# A nanobody against a Brevibacillus minor capsid protein

The target is a minor capsid protein from Brevibacillus, or possibly one domain of it, and the binder is a nanobody (VHH).

Target sequence: MNFKDYVAQDTRLVFFNPDEFGEIHHVGGRDICIVIDHEELTRRKANTTNPDDGIHDAEILFYAKREDFAGRPAIDGFLTMDGKQYRVTSVQEDAFSYTIALAATRS

Starting design: EVQLVESGGGQVETGGSLRLSCQASGSTSSIDEMAWFRQRPGKEREFVATIDVKRDITTYGSSVKGRFTISRDNAKSTVYLQMNSLKPEDTAVYYCYALVGLVASWGQGTQVTVSS

Co-folded model of the target and the binder:
């Protein structure tokens, strides 16, 4: 682990601290600390031209620690967040976190 | 991780009832959520019902609320879907779904056919 990786890891641990930026949400049957980023979702929607990019229909974009997941979440999988069912439409991954977009389920 | 096997599908007349079962095996003590989805002919897969294992809270799709009941047998890692007042539009392949560590597993599905 080099100095840049160590510094980046510390920043993400602060980011997911409920006393700083994170909030505890009930996601997929677990209580985890996430950060919901409404501004980034709005920015991505403004910049998309592809309705199939997983952002077009998204209602929520959030960051979560990789350690809270047993593996990578599947696109077109489903997650409940705070009692509402969502479809997973986008998953991005870096060394320590996932960025996940959720859309409403069709009924 | 976990393997899911659905059973209880079949043919039934309008107004009838069926009970679907989904047996989980493998790392079942780690299951966070179990659910039923369905895919009607020519349609996308849609949400039917879910149960949050730790909170024991259920949620239903609007088209089945009041007619279908999801339940769980804690001792056997089994989830059920009681389907009452069945209609032809309930004809679908029904899929079991489970989350373990926020990672999804799907069953292979069981066919339900409701004749008029």
């Amino acid at each position: 682990m080099n100095f840049k990786d160590y510094v980046a890891q510390d920043t993400r641990l602060v980011f997911f601290n409920p006393d700083e930026f994170g909030e505890i949400h009930h996601v997929g049957g677990r209580d985890i600390c996430i950060v919901i980023d409404h501004e980034e979702l709005t920015r991505r929607k403004a910049n998309t031209t592809n309705p199939d990019d997983g952002i077009h229909d998204a209602e929520i974009l959030f960051y979560a620690k990789r350690e809270d997941f047993a593996g990578r979440p599947a696109i077109d999988g489903f997650l409940t967040m705070d009692g509402k069912q969502y479809r997973v439409t986008s998953v991005q991954e870096d060394a320590f976190s996932y960025t996940i977009a959720l859309a409403a389920t069709r009924s | 991780e976990v393997q899911l096997v659905e059973s209880g599908g079949g043919q039934v007349e309008t107004g009838g009832s069926l009970r679907l079962s989904c047996q989980a095996s493998g790392s079942t003590s780690s299951i966070d959520e179990m659910a039923w989805f369905r895919q009607r002919p020519g349609k996308e897969r849609e949400f039917v019902a879910t149960i949050d294992v730790k909170r024991d809270i259920t949620t239903y799709g609007s088209s089945v609320k009041g007619r279908f009941t999801i339940s769980r047998d804690n001792a056997k890692s089994t989830v059920y879907l009681q389907m009452n007042s069945l209609k032809p539009e309930d004809t679908a392949v029904y899929y079991c779904y489970a989350l373990v560590g926020l990672v999804a597993s799907w069953g292979q599905g069981t066919q339900v056919t409701v004749s008029s």

The starting design uses all three binding loops (CDRs) and part of its framework. In CDR1, D32 forms a salt bridge with target R30 and E33 hydrogen-bonds to target T80. In CDR2, D52 and R55 meet target H26 and D31. CDR3 lies across target V27, G28, L79 and the F69–G71 loop, while the binder's F37, Y97 and W106 gather around target F78.

Residues are numbered sequentially along each chain, not by an antibody scheme. Every structure and binding effect here is a computational estimate, and none has been measured. Each mutant is built on the current lead, the best design so far, and compared with it.

## 1. T50H/L102I

T50H/L102I greatly underperforms the starting design in silico and is dropped. In the starting design, CDR2's T50 grazes target T80 and Q85, and CDR3's L102 rests on target V27, G28 and F69. The mutant cannot be placed reliably, so neither the bulkier histidine nor the differently branched isoleucine can be singled out.

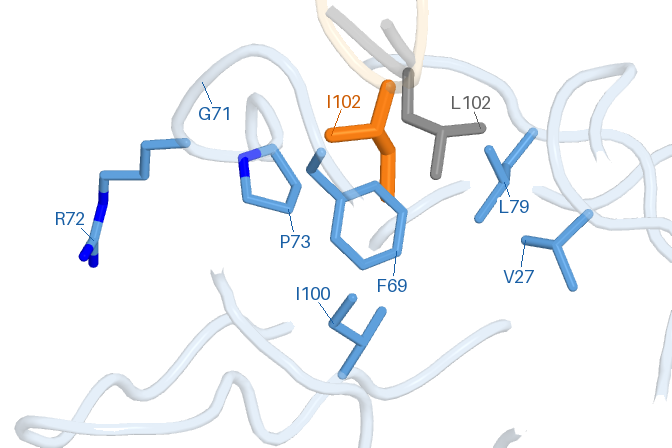
L102I near target V27, F69 and L79, with the old side chain gray, the new one orange and target residues blue. These views use one predicted model apiece and draw its polar contacts as dashes; a bond that most other predictions lack is treated as absent in the text.

## 2. G101R

G101R is predicted to stabilize the complex and becomes the current lead. The CDR3 glycine offered only a backbone hydrogen bond to target A70. Arginine keeps it, adds another to the backbone of target E67, and lies against target R30, F69 and A70. These gains apparently outweigh having both R101 and the binder's K54 near the like charge of R30.

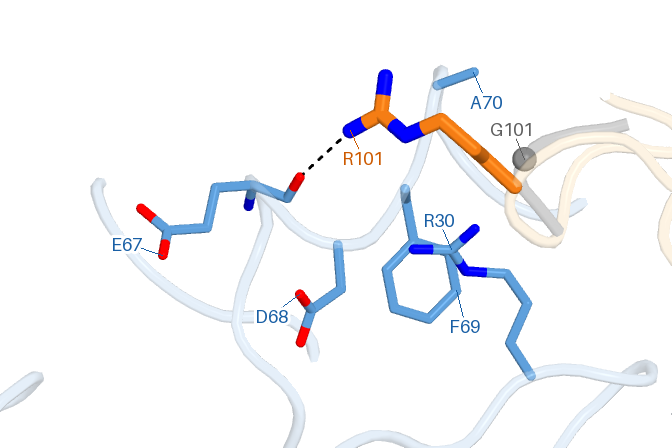
G101R with target R30 and E67–A70.

## 3. K54G

K54G leaves predicted binding essentially unchanged and is not kept. Removing this CDR2 lysine takes a positive charge away from target R30, and glycine makes no lasting contact. Any repulsion there seems to cost little.

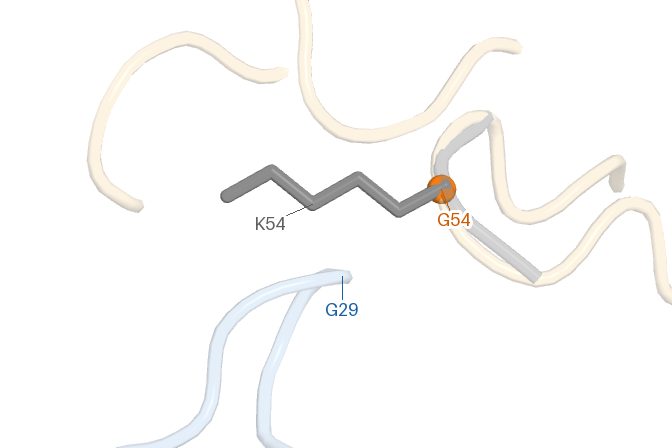
K54G beside target G29.

## 4. M34E

M34E performs on a par with the current lead in silico, so methionine stays. Neither side chain at this CDR1 position holds a contact with the target. The binder's K54 no longer sits near target R30, again without evident benefit.

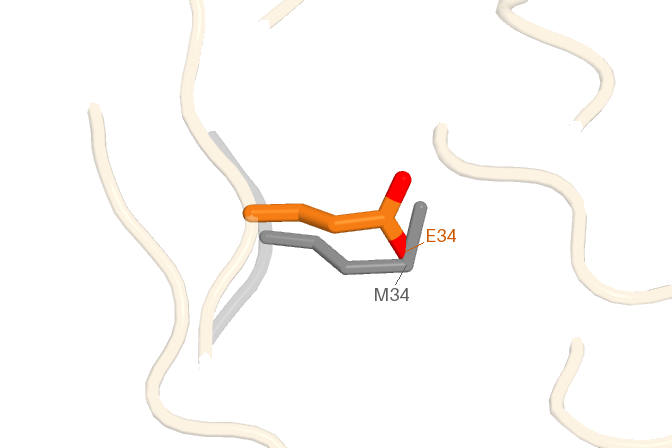
M34E, with no target residue close enough to draw.

## 5. M34N/L102F

M34N/L102F is a better predicted binder, and both mutations join G101R in the current lead. Position 34 remains out of contact. Phenylalanine at 102 keeps leucine's partners, target V27, G28 and F69, and also reaches R30, I32, D68 and L79. A broad ring covering this largely nonpolar patch is a plausible explanation, though the paired change cannot establish it.

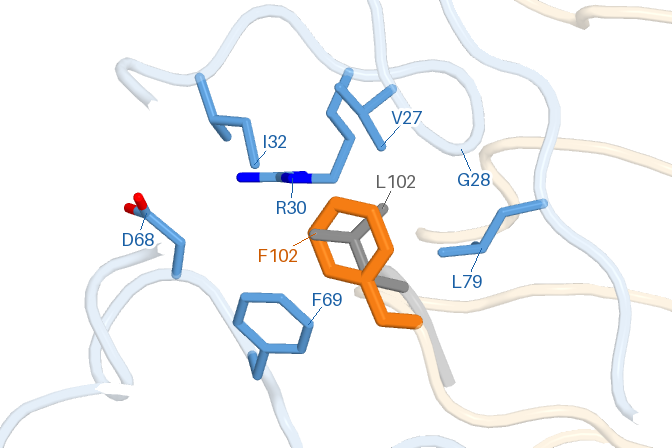
L102F among target V27, G28, R30, I32, D68, F69 and L79.

## 6. K54G

On the new background, K54G neither stabilizes nor destabilizes the predicted complex appreciably, and lysine is retained. It only brushes target G29 here, and glycine has no regular partner, so there is little to lose.

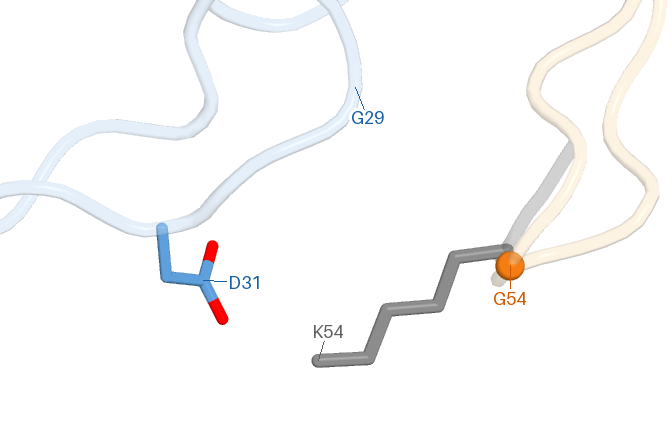
K54G near target G29 and D31.

## 7. E33D/V103A

Predicted binding is weaker for E33D/V103A, which is discarded. Both side chains shrink. Aspartate still touches target G28 but loses glutamate's contact with G29 and its hydrogen bond to T80. In CDR3, valine lay against target A70 and G71, whereas alanine scarcely reaches A70.

Either loss could be responsible. New contacts from binder F47 to target S107, and from binder R101 to the target F69 backbone, evidently do not compensate.

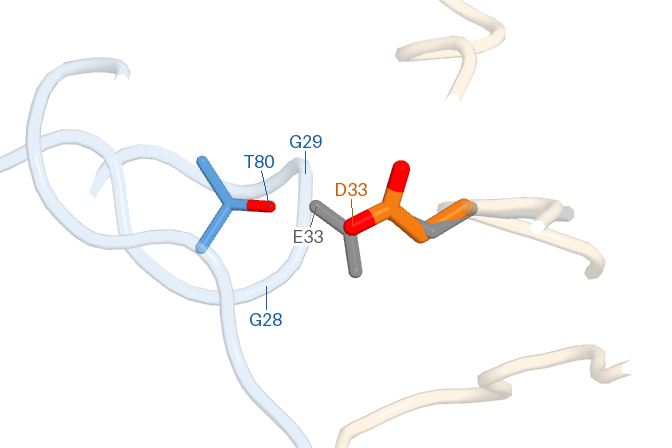
E33D with target G28, G29 and T80.

## 8. Y97W

Y97W outperforms the current lead in silico and takes its place. At the base of CDR3, tyrosine hydrogen-bonded to the backbone of target F78. Tryptophan gives up that bond and rests against F78 instead. The larger aromatic surface seems to be worth more here than the hydroxyl.

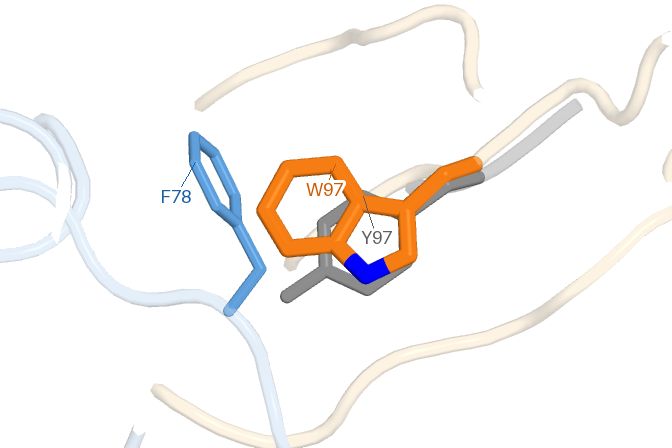
Y97W beside target F78.

## 9. F102I

F102I is predicted to destabilize the complex, and phenylalanine stays. Isoleucine retains target V27, F69 and L79 and picks up P73, but loses G28, R30, I32 and D68. The binder's D32 salt bridge to target R30 and its T50 contact with target F78 also disappear. Hydrophobicity alone appears insufficient, and the ring's size and shape probably matter.

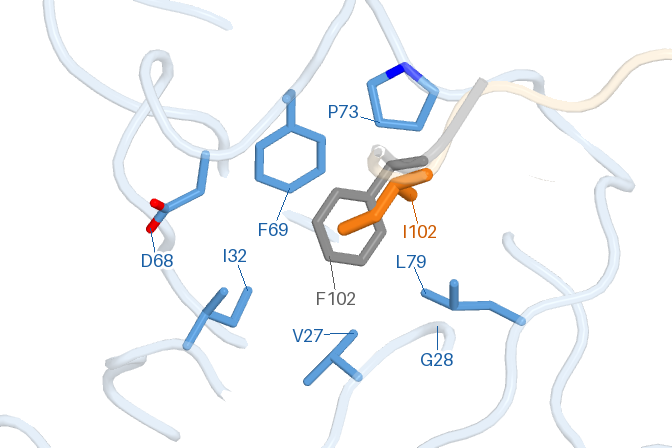
F102I among target V27, G28, I32, D68, F69, P73 and L79.

## 10. D32A/R101W

D32A/R101W is a much poorer predicted binder and is set aside. Alanine still touches target G29 and R30 but cannot form the salt bridge. Tryptophan retains contact with target R30 and A70, including the backbone bond to A70, while losing F69 and the hydrogen bond to E67.

The binder gains a bond from its S30 backbone to target R30 and a salt bridge from K54 to target D31. These apparently fall short of replacing what is lost, although the cost cannot be divided between the mutations.

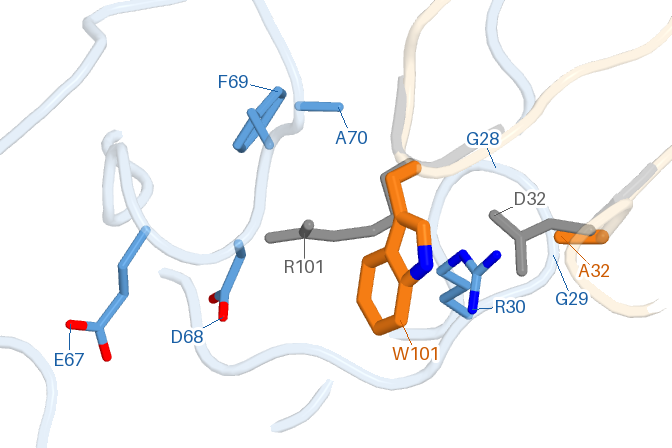
D32A/R101W with target G28–R30 and E67–A70.

## 11. F102N

With F102N, predicted binding is far weaker, and the current lead stands. Asparagine reaches only target F69 and L79, and the binder's D32 loses its salt bridge, despite a new hydrogen bond from binder T59 to target Q85. A small polar amide is probably ill suited to covering nonpolar surface.

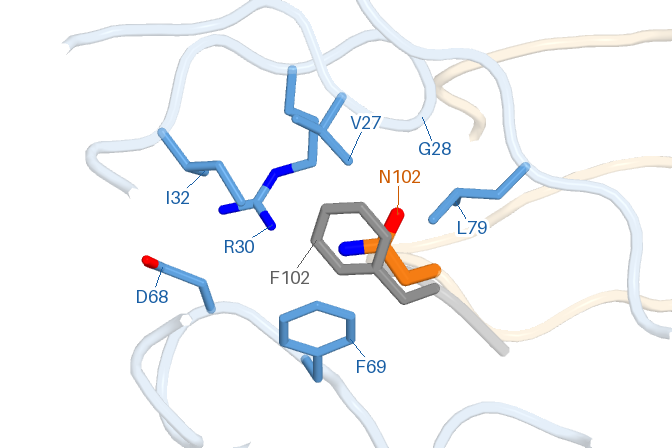
F102N among target V27, G28, R30, I32, D68, F69 and L79.

## 12. N34D/F102L

N34D/F102L underperforms in silico and is not adopted. Position 34 is out of contact as either residue. Leucine holds only target V27 and F69, and binder T50 loses target F78. The reduced coverage fits the other losses of the ring at 102, but an effect of the added charge at 34 cannot be excluded.

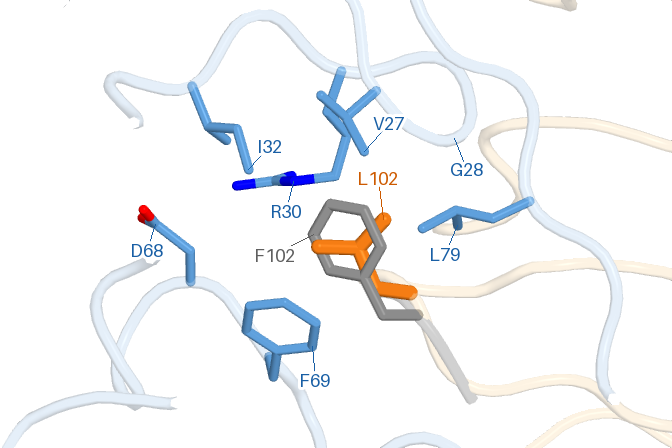
F102L among target V27, G28, R30, I32, D68, F69 and L79.

## 13. E33N

E33N is predicted to destabilize the complex severely, so glutamate remains. The shorter, neutral asparagine loses the hydrogen bond and packing at target T80 and finds no stable alternative. The nanobody shifts, separating its F47 and T50 from target F78 and its T59 from target Q85. This suggests that E33 helps hold the whole binder in register.

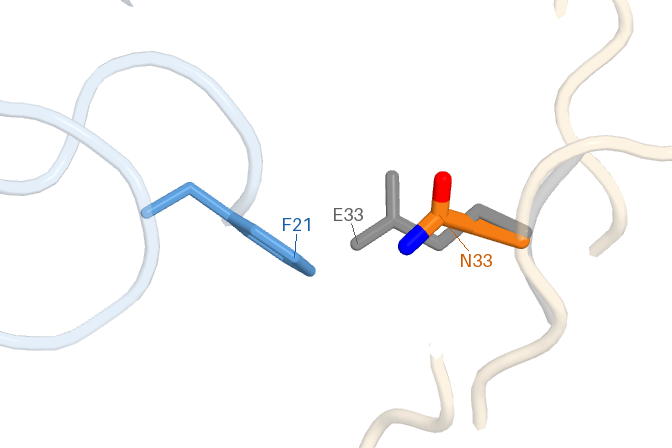
E33N and target F21, with the old binder laid onto the new pose.

## 14. L99I

Predicted binding holds steady with L99I, which is not carried forward. In CDR3, leucine rests on target G28, while isoleucine only skims G28, F78 and L79. Binder E33 gains contact with target G28 and G29, perhaps offsetting the looser fit.

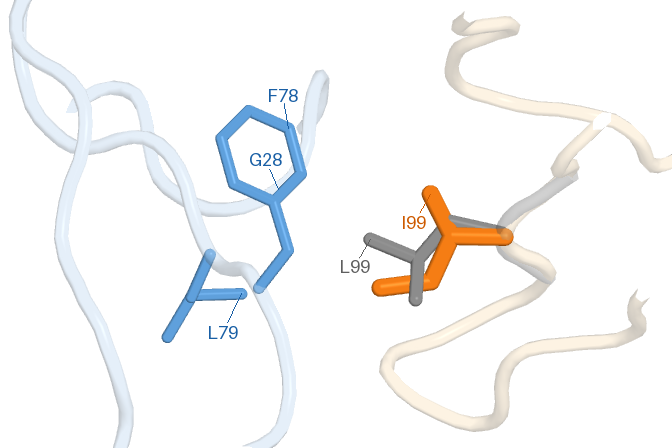
L99I near target G28, F78 and L79.

## 15. E33F

E33F falls far below the current lead as a predicted binder and is abandoned. No dependable arrangement of the complex emerges, so there are no new contacts to interpret. Phenylalanine cannot make glutamate's hydrogen bond to target T80, and its bulk may also be hard to accommodate.

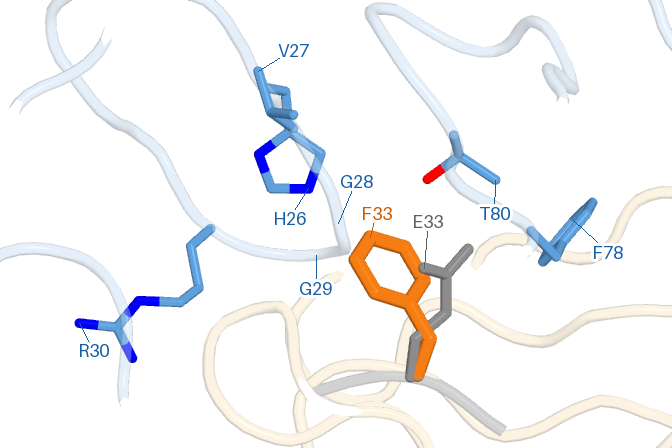
E33F near target H26–R30, F78 and T80, with the mutant laid onto the earlier design's pose.

## 16. L99I/F102Y

L99I/F102Y roughly matches the current lead in silico and does not replace it. Isoleucine again makes glancing contacts, with binder E33 reaching target G28 and G29. Tyrosine keeps all of phenylalanine's partners and hydrogen-bonds to the target V27 backbone, while binder R101 loses target F69. Since L99I alone is neutral, the ring appears to be what matters, and the hydroxyl brings no evident net gain.

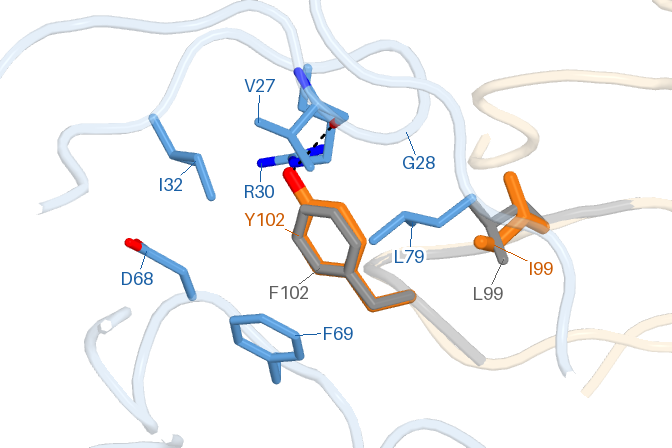
L99I/F102Y with target V27, G28, R30, I32, D68, F69 and L79.

## The resulting design

The best design is mutant 8, carrying M34N/Y97W/G101R/L102F. Its predicted binding is far stronger than that of the starting design, and its interface is modelled with confidence.

Final sequence: EVQLVESGGGQVETGGSLRLSCQASGSTSSIDENAWFRQRPGKEREFVATIDVKRDITTYGSSVKGRFTISRDNAKSTVYLQMNSLKPEDTAVYYCWALVRFVASWGQGTQVTVSS

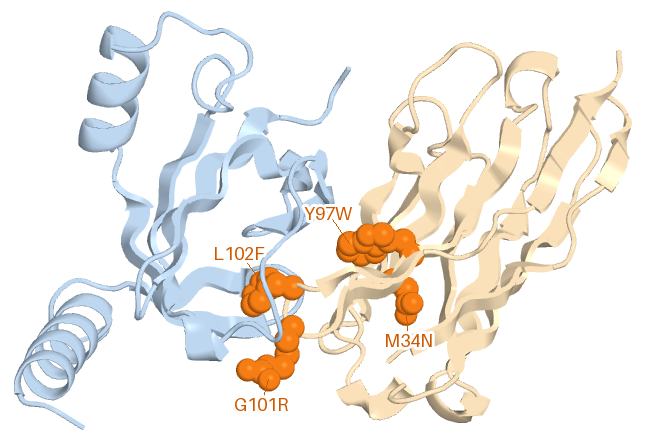
The whole final complex, with the target pale blue, the binder pale orange and the side chains changed from the start as orange spheres.

## What this target wants from a binder

The predictions favor two aromatic anchors in CDR3: phenylalanine, or apparently tyrosine, at 102 to span the patch around target V27, I32, F69 and L79, and tryptophan at 97 against target F78. They also favor arginine over glycine at 101, reaching the target E67 backbone, and glutamate at 33, reaching target T80.

Keeping binder D32 for its salt bridge to target R30 and V103 for its packing on target A70 and G71 looks prudent, though each was changed only alongside another mutation. The binder's contacts with target H26, D31 and Q85 persist from start to finish, but their worth is not isolated. Binder positions 34, 54 and 99 seem tolerant of the few substitutions tried.

The changes to avoid, according to the predictions, are smaller aliphatic or polar side chains in place of the ring at 102, and replacements at 33 that lose the hydrogen bond to target T80.